How does a small helical binder grip a surface that is part grease, part charge and part exposed backbone? That is the problem on bleomycin resistance protein, where the site mixes aromatic, aliphatic and polar groups across several strands and loops. Every structure and outcome here comes from a model's prediction, and none from an experiment.

The target sequence is: MTLEIRRTFYPLINCADTAKSMEWLEKAFGFEPVAVHKDDGGKIVHAEMRFDTGLLMFGNGEPGTSALYVAVDDPDAHHDRAKAAGAEIFRELADQDYGSRDYGARDPDGNEWYFGTYRP

The starting minibinder, 70 residues long, is: SDEEVLARERRRFEENLREERRHAEEHGKDEEILRMFQKQFNANMNAGPSPEMAEEMVDDLIEFMSAMMS

Predicted complex (target, then binder):
């Protein structure tokens, strides 16, 4: 590990079946699993996935209620990957007036994801 | 109290979002992205942040929203 980035906040999403969601997110969005912890019944009680410098965590709340923005350098390639994996595109890939090229995709649990080139 | 701070931060965020929504309507700007900020705020607050975390999170969301809508 050559650089450690410390952040105050880590985004968290809730999924009906975290293991299935992690597989789908890896396929559709290119996120990578980095931690999985299970209880005695095999239920995931903690999980993390990485994308670029960001870390995503999984919670036990109501599935499909989150919305997240993820900065990507190549939204066109990312969009094509997500669509091929069956993501629902609810916001078409386009250039926006605030200087970003972005699209919006809904995962199988209903969480909404915005992928774009804008970096604050 | 912690409850009072969290309620204040919710009001502060919602007021700023309302102002950005009005501005976007008036100037024909992208209003759909503002729904993302609302949902992100709701999810973050439902996670039970400390008052300090809530203050910082709301500052960050307002700054991000303002920059995107400018």
């Amino acid at each position: 590990m050559t650089l450690e980035i410390r952040r105050t906040f880590y985004p968290l999403i809730n999924c009906a079946d975290t293991a299935k969601s992690m597989e789908w997110l890896e396929k559709a969005f290119g996120f990578e699993p980095v931690a999985v912890h299970k209880d005695d019944g095999g239920k995931i009680v903690h999980a993390e996935m990485r994308f670029d410098t960001g870390l995503l965590m999984f919670g036990n709340g109501e599935p499909g209620t989150s919305a997240l923005y993820v900065a990507v350098d190549d939204p066109d390639a990312h969009h094509d990957r997500a669509k091929a994996a069956g993501a629902e595109i609810f916001r078409e890939l386009a250039d926006q007036d605030y200087g970003s090229r972005d699209y919006g995709a809904r995962d199988p649990d209903g969480n909404e994801w915005y992928f774009g080139t804008y970096r604050p | 109290s912690d409850e009072e701070v969290l309620a204040r931060e919710r009001r502060r965020f919602e007021e700023n979002l309302r102002e950005e929504r009005r501005h976007a309507e008036e100037h024909g700007k992208d209003e759909e992205i503002l729904r993302m900020f609302q949902k992100q705020f709701n999810a973050n607050m439902n996670a039970g942040p400390s008052p300090e975390m809530a203050e910082e999170m709301v500052d960050d969301l307002i700054e991000f929203m303002s920059a995107m809508m400018s």

All replacements are in the binder. Each candidate is built on, and compared with, the best design so far, called the incumbent.

Before we order glutamate in place of loop residue Asp30 and aspartate in place of Ala67 in helix 3, do they hurt binding? The starting design has no reliable placement on the target, so neither old residue has known partners. Yes, predicted binding suffers. The candidate cannot be placed either, leaving the cause unknown.

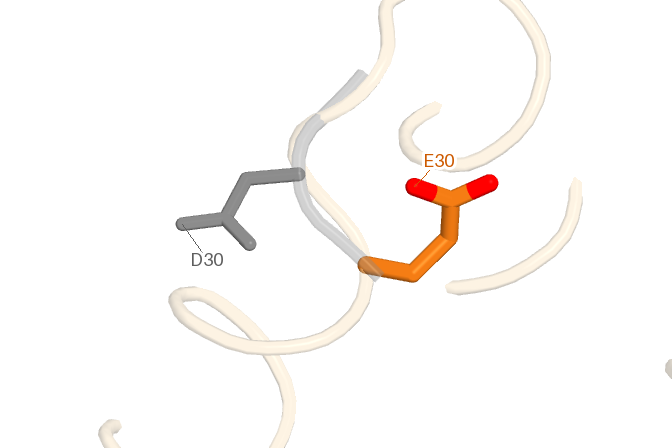
Glutamate (orange) in place of Asp30 (gray), with the old binder overlaid on the new pose and no target residue, otherwise blue, near enough to draw. Here and below, any dashes link polar atoms that lie close in one sampled model; some don't hold up in repeat predictions, and the text doesn't count them.

What are methionine in place of Glu32, arginine in place of Lys39 and methionine in place of Gln40, all in helix 2, likely to do to binding? Likely diminish it. Without a dependable pose, no contact explains why.

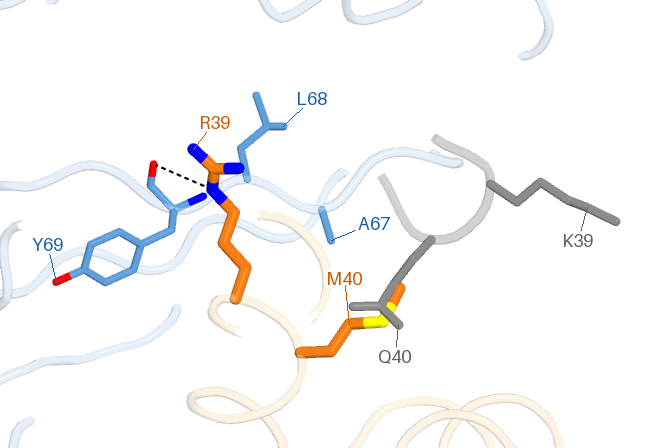
Arginine at 39 and methionine at 40, overlaid with the old binder, near target Ala67, Leu68 and Tyr69.

Can you predict the consequence of glutamate in place of Lys39 for target engagement? Probably weaker engagement. The charge reversal may be unwelcome, but the placement is too uncertain to tell.

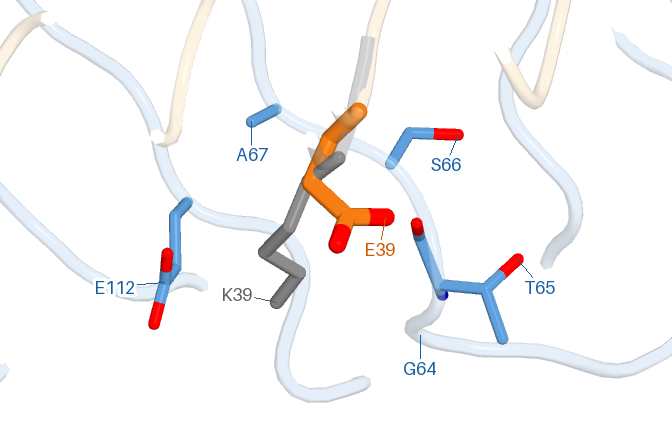
Glutamate in place of Lys39, near target Thr65, Ser66 and Glu112.

Does valine in place of Met36, in helix 2, impair binding? Yes, modelled binding is impaired. Valine is shorter and less comfortable in a helix, though no trustworthy pose supports either explanation.

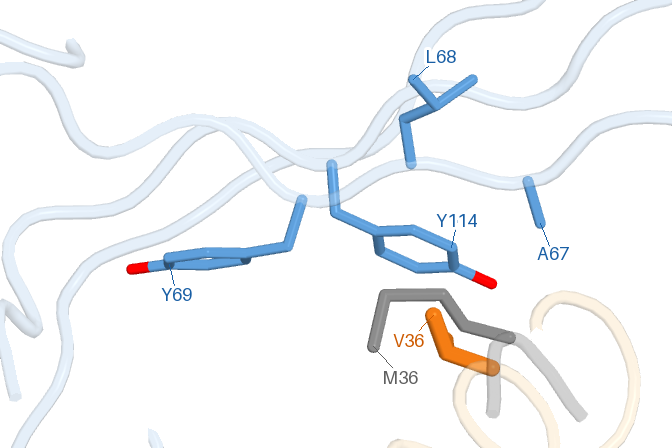
Valine in place of Met36, near target Ala67, Tyr69 and Tyr114.

Would binding suffer with lysine in place of Glu32, arginine in place of Lys39 and, in helix 3, tyrosine in place of Phe64? Yes, it is predicted to. The pose stays unresolved, and no single replacement can be blamed.

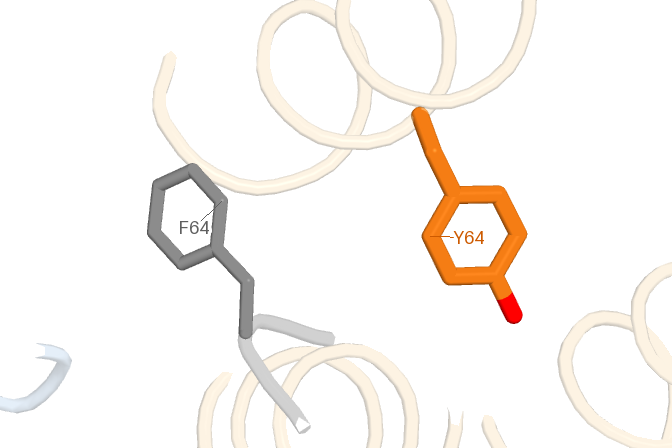
Tyrosine in place of Phe64, overlaid with the old binder, with no target residue close enough to show.

What is glycine in place of Met68, near the end of helix 3, likely to do to binding? Likely weaken it. Glycine removes a hydrophobic side chain and may fray the helix, but there are no reliable contacts to consult.

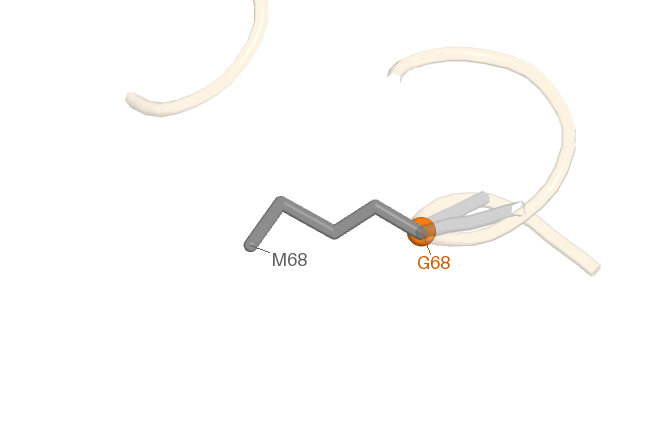
Glycine in place of Met68, overlaid with the old binder, with no target residue within drawing range.

What follows for engagement from tyrosine in place of Lys39? Probably a weaker hold, again with no settled pose to explain it. The starting design remains the incumbent.

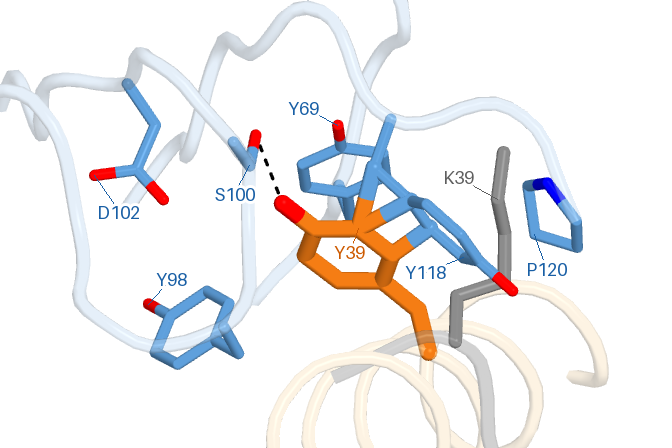
Tyrosine in place of Lys39, overlaid with the old binder, near target Tyr69, Tyr98 and Tyr118.

Do glutamine in place of Asn44 in helix 2, with glutamate in place of Asp60 and isoleucine in place of Met68 in helix 3, impair binding? No, predicted binding improves greatly, and all three pass into the new incumbent.

The binder now has a credible pose. Its Gln44 lies against target Phe9 and Pro11 and hydrogen-bonds to the backbone of target Leu12. Its Glu60 forms a salt bridge with target Arg7, and its Ile68 nestles against target Tyr98 and Tyr118. An extra methylene may let each polar group reach its partner, while isoleucine offers the rings a compact nonpolar surface. The credit cannot be divided among them.

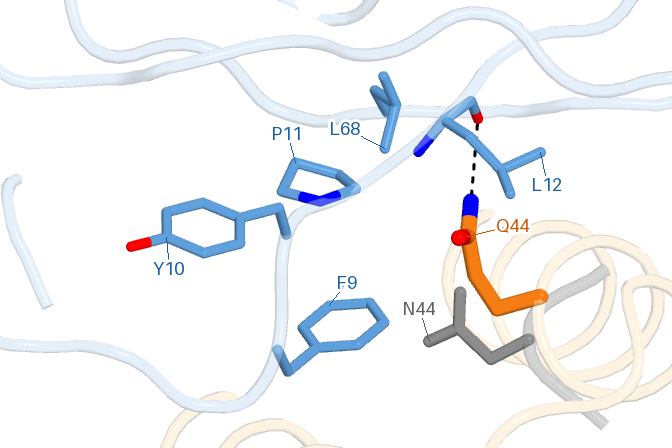
Glutamine in place of Asn44, near target Phe9, Pro11 and Leu12.

Before we order glutamate in place of loop residue Gly28 and lysine in place of Arg35 in helix 2, do they hurt binding? Neither old residue keeps a consistent contact with the target. Yes, predicted binding suffers badly. Binder Glu28 only grazes target Asp97, Lys35 finds no lasting partner, and binder Glu56 loses its hydrogen bond to the backbone of target Phe9. The loop may need glycine's flexibility, or the acids may repel, but the contacts hardly explain so large a drop.

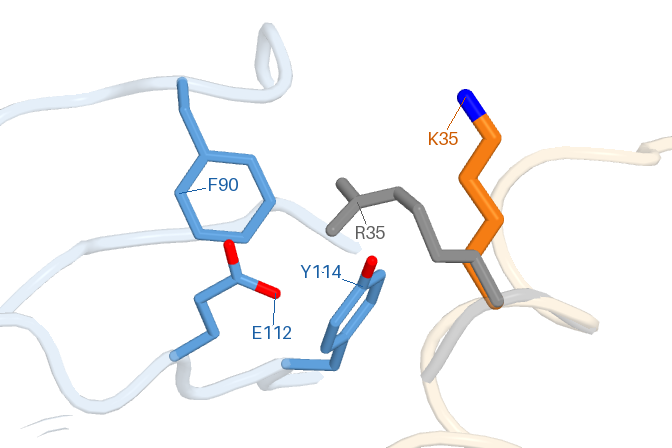
Lysine in place of Arg35, near target Phe90, Glu112 and Tyr114.

What is isoleucine in place of Ala43, a helix 2 residue resting on target Ser66, likely to do to binding? Likely diminish it sharply. Isoleucine touches target Leu12 as well, but binder Gln40 leaves target Leu68, and binder Gln44 and Glu56 lose hydrogen bonds to the target backbone at Leu12 and Thr8, respectively. The added bulk seems to push other residues off their partners.

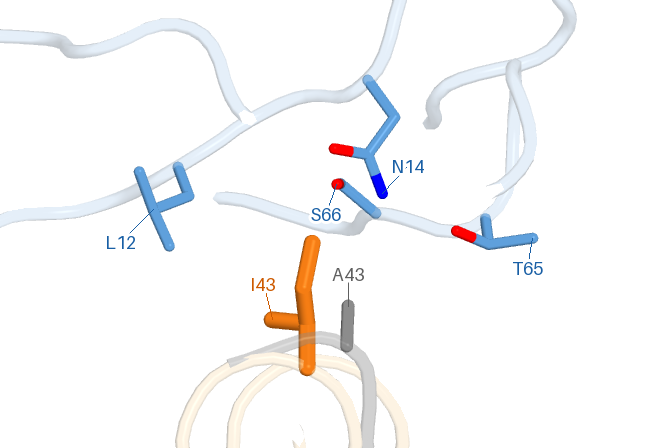
Isoleucine in place of Ala43, near target Leu12 and Ser66.

Can you predict the consequence of valine in place of Gln44, phenylalanine in place of Met57 and methionine in place of Ile68? Gln44 holds the target loop from Phe9 to Leu12, Met57 in helix 3 touches target Phe9, and Ile68 meets target Tyr98 and Tyr118. Engagement is probably much weaker, and no reliable pose survives. Losing glutamine's hydrogen bond is a plausible cause, though the other replacements may contribute.

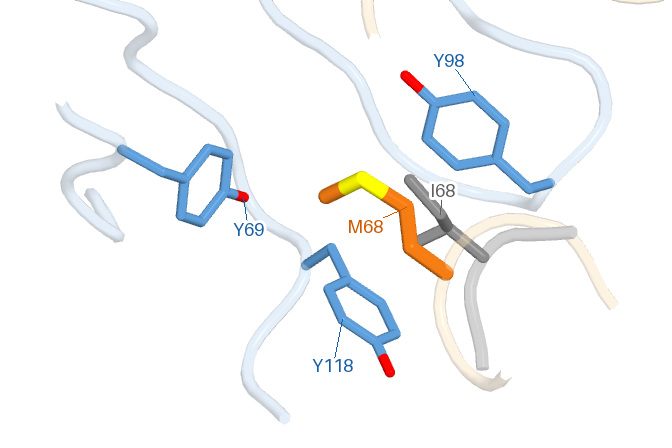
Methionine in place of Ile68, near target Tyr69, Tyr98 and Tyr118.

Do valine in place of Glu56, glutamine in place of Met57 and valine in place of Ile68 impair binding? In helix 3, Glu56 touches and hydrogen-bonds to target Thr8 and Phe9, Met57 leans on that same phenylalanine, and Ile68 on target Tyr98 and Tyr118. Yes, modelled binding is severely impaired, and the placement becomes uncertain. Giving up hydrogen bonds and hydrophobic cover together presumably loosens this helix's hold.

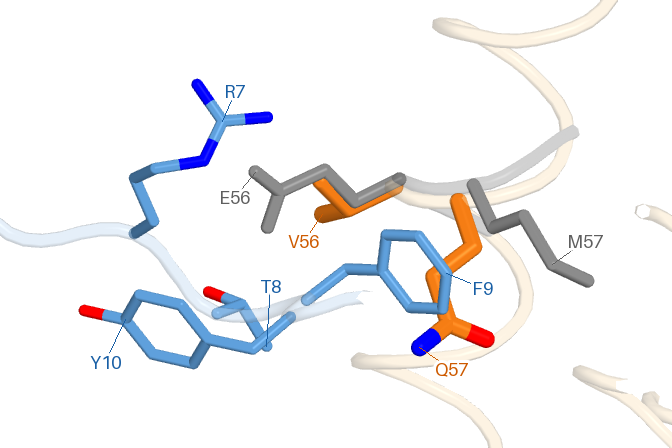
Valine at 56 and glutamine at 57, laid onto the earlier pose, near target Arg7, Thr8 and Phe9.

Would binding suffer with valine in place of Met36, leucine in place of Glu52 and tryptophan in place of Phe64? Met36 sits against target Ala67, Tyr69 and Tyr114, Glu52 in helix 3 just brushes target Thr8, and Phe64 meets target Tyr69, Tyr118 and Pro120. Yes, predicted binding suffers heavily, and the pose is no longer dependable. Valine may be too short and tryptophan too large. Only the valine has been tried alone, and it lost ground then too.

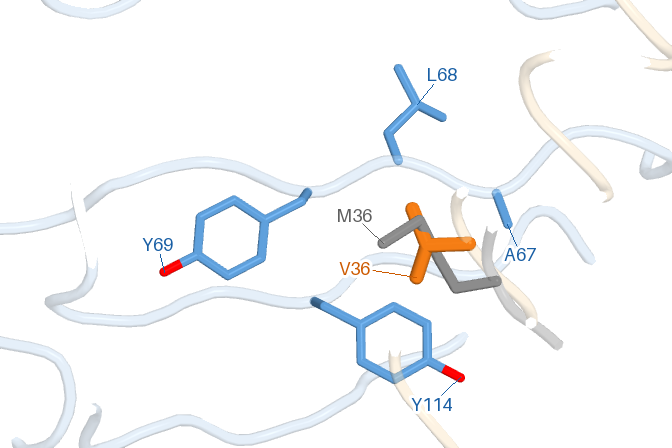
Valine in place of Met36, near target Ala67, Leu68, Tyr69 and Tyr114.

What is arginine in place of Lys39 likely to do on its own? The lysine lies along target Thr65, Ser66 and Ala67 and forms a salt bridge with target Glu112. It likely enhances binding, and this candidate becomes the incumbent.

Arginine keeps the salt bridge and adds hydrogen bonds to the backbone of target Gly64 and Gly110, suggesting that its broad guanidinium serves several acceptors at once. Binder Gln44 gains a bond to the backbone of target Tyr10, and binder Glu60 touches target Phe9. Against that, binder Glu56 loses its backbone bonds, and binder Arg35 approaches the like charge of target Arg106. The earlier losing candidates with Arg39 carried other replacements and lacked a settled pose.

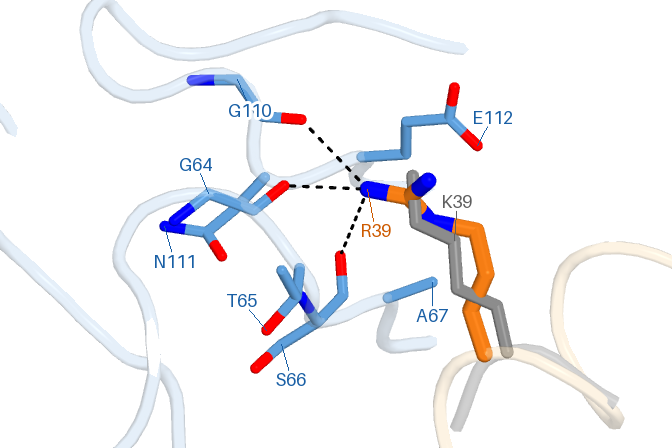
Arginine in place of Lys39, near target Gly64, Gly110 and Glu112.

What follows for engagement from threonine in place of Ala43 and isoleucine in place of Met53? Ala43 rests on target Ser66, while Met53, in helix 3, scarcely reaches target Thr8. Engagement is probably stronger, and both replacements join the incumbent.

Thr43 touches target Leu12 and Ser66 and hydrogen-bonds to the serine. Ile53 settles against target Phe9, and binder Glu32 gains contact with target Phe90. Threonine branches like the isoleucine tried at 43, so its smaller size and hydroxyl may make the difference, although the gain could also come from Ile53.

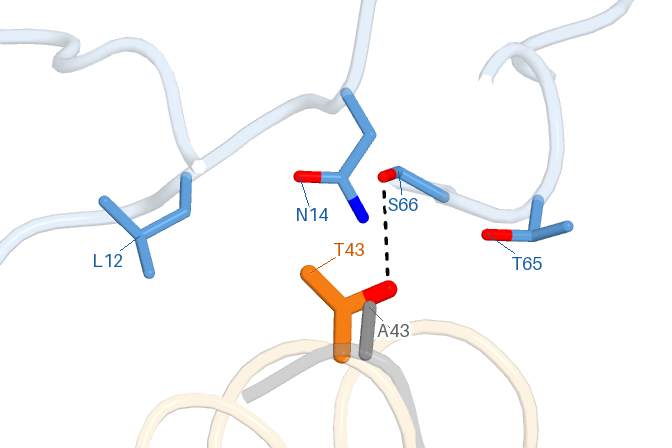
Threonine in place of Ala43, near target Leu12 and Ser66.

Does methionine in place of Gln44 impair binding? The glutamine touches target Pro11 and Leu12 and bonds to the target backbone at Tyr10 and Leu12. Yes, predicted binding is greatly impaired. Methionine makes no lasting contact, and although binder Gln40 gains a bond to the backbone of target Ala67, binder Glu32 and Arg39 lose contacts. This lone replacement suggests that the amide matters, since a nonpolar chain of similar length cannot stand in for it.

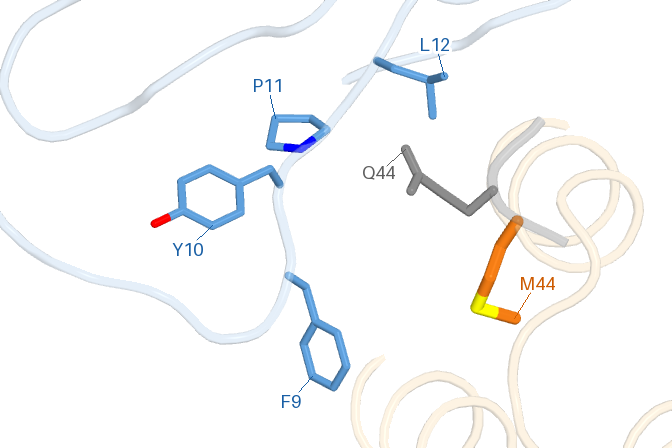
Methionine in place of Gln44, near target Tyr10, Pro11 and Leu12.

The best design overall carries Arg39, Thr43, Gln44, Ile53, Glu60 and Ile68, and is predicted to bind far better than the start: SDEEVLARERRRFEENLREERRHAEEHGKDEEILRMFQRQFNTQMNAGPSPEIAEEMVDELIEFMSAIMS

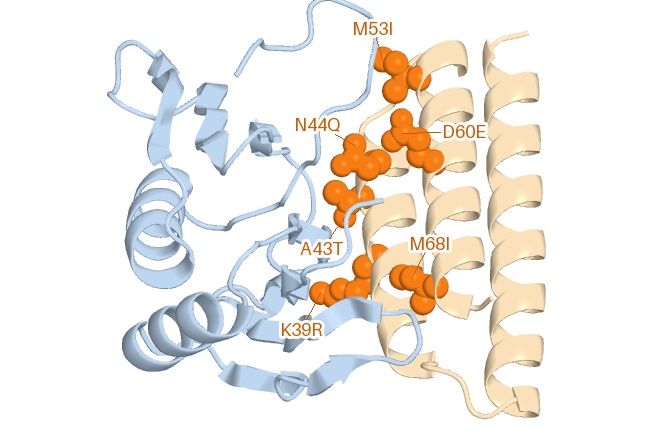
The final complex, with the target pale blue, the binder pale orange and side chains that differ from the start as orange spheres.

The predictions favor a helix 2 that supplies well-placed polar groups: glutamine at 44 for the target backbone at Tyr10 and Leu12, arginine at 39 for target Glu112 and nearby backbone, and a small residue such as threonine at 43 for target Ser66. Acids at binder positions 30 and 32 pair with target Arg91.

They also favor hydrophobic cover for the target's rings: methionine at 36 for Tyr69 and Tyr114, isoleucine at 53 and methionine at 57 for Phe9, phenylalanine at 64 for Tyr69 and Tyr118, and isoleucine at 68 for Tyr98. Most of these are tested only in combination, and binder Glu60, though retained, shows no steady contact in the final model. The predictions argue against a nonpolar residue at 44, hydrophobic bulk at 43 and, more tentatively, a shortened side chain at 36, an acid or aromatic at 39, or glycine at 68.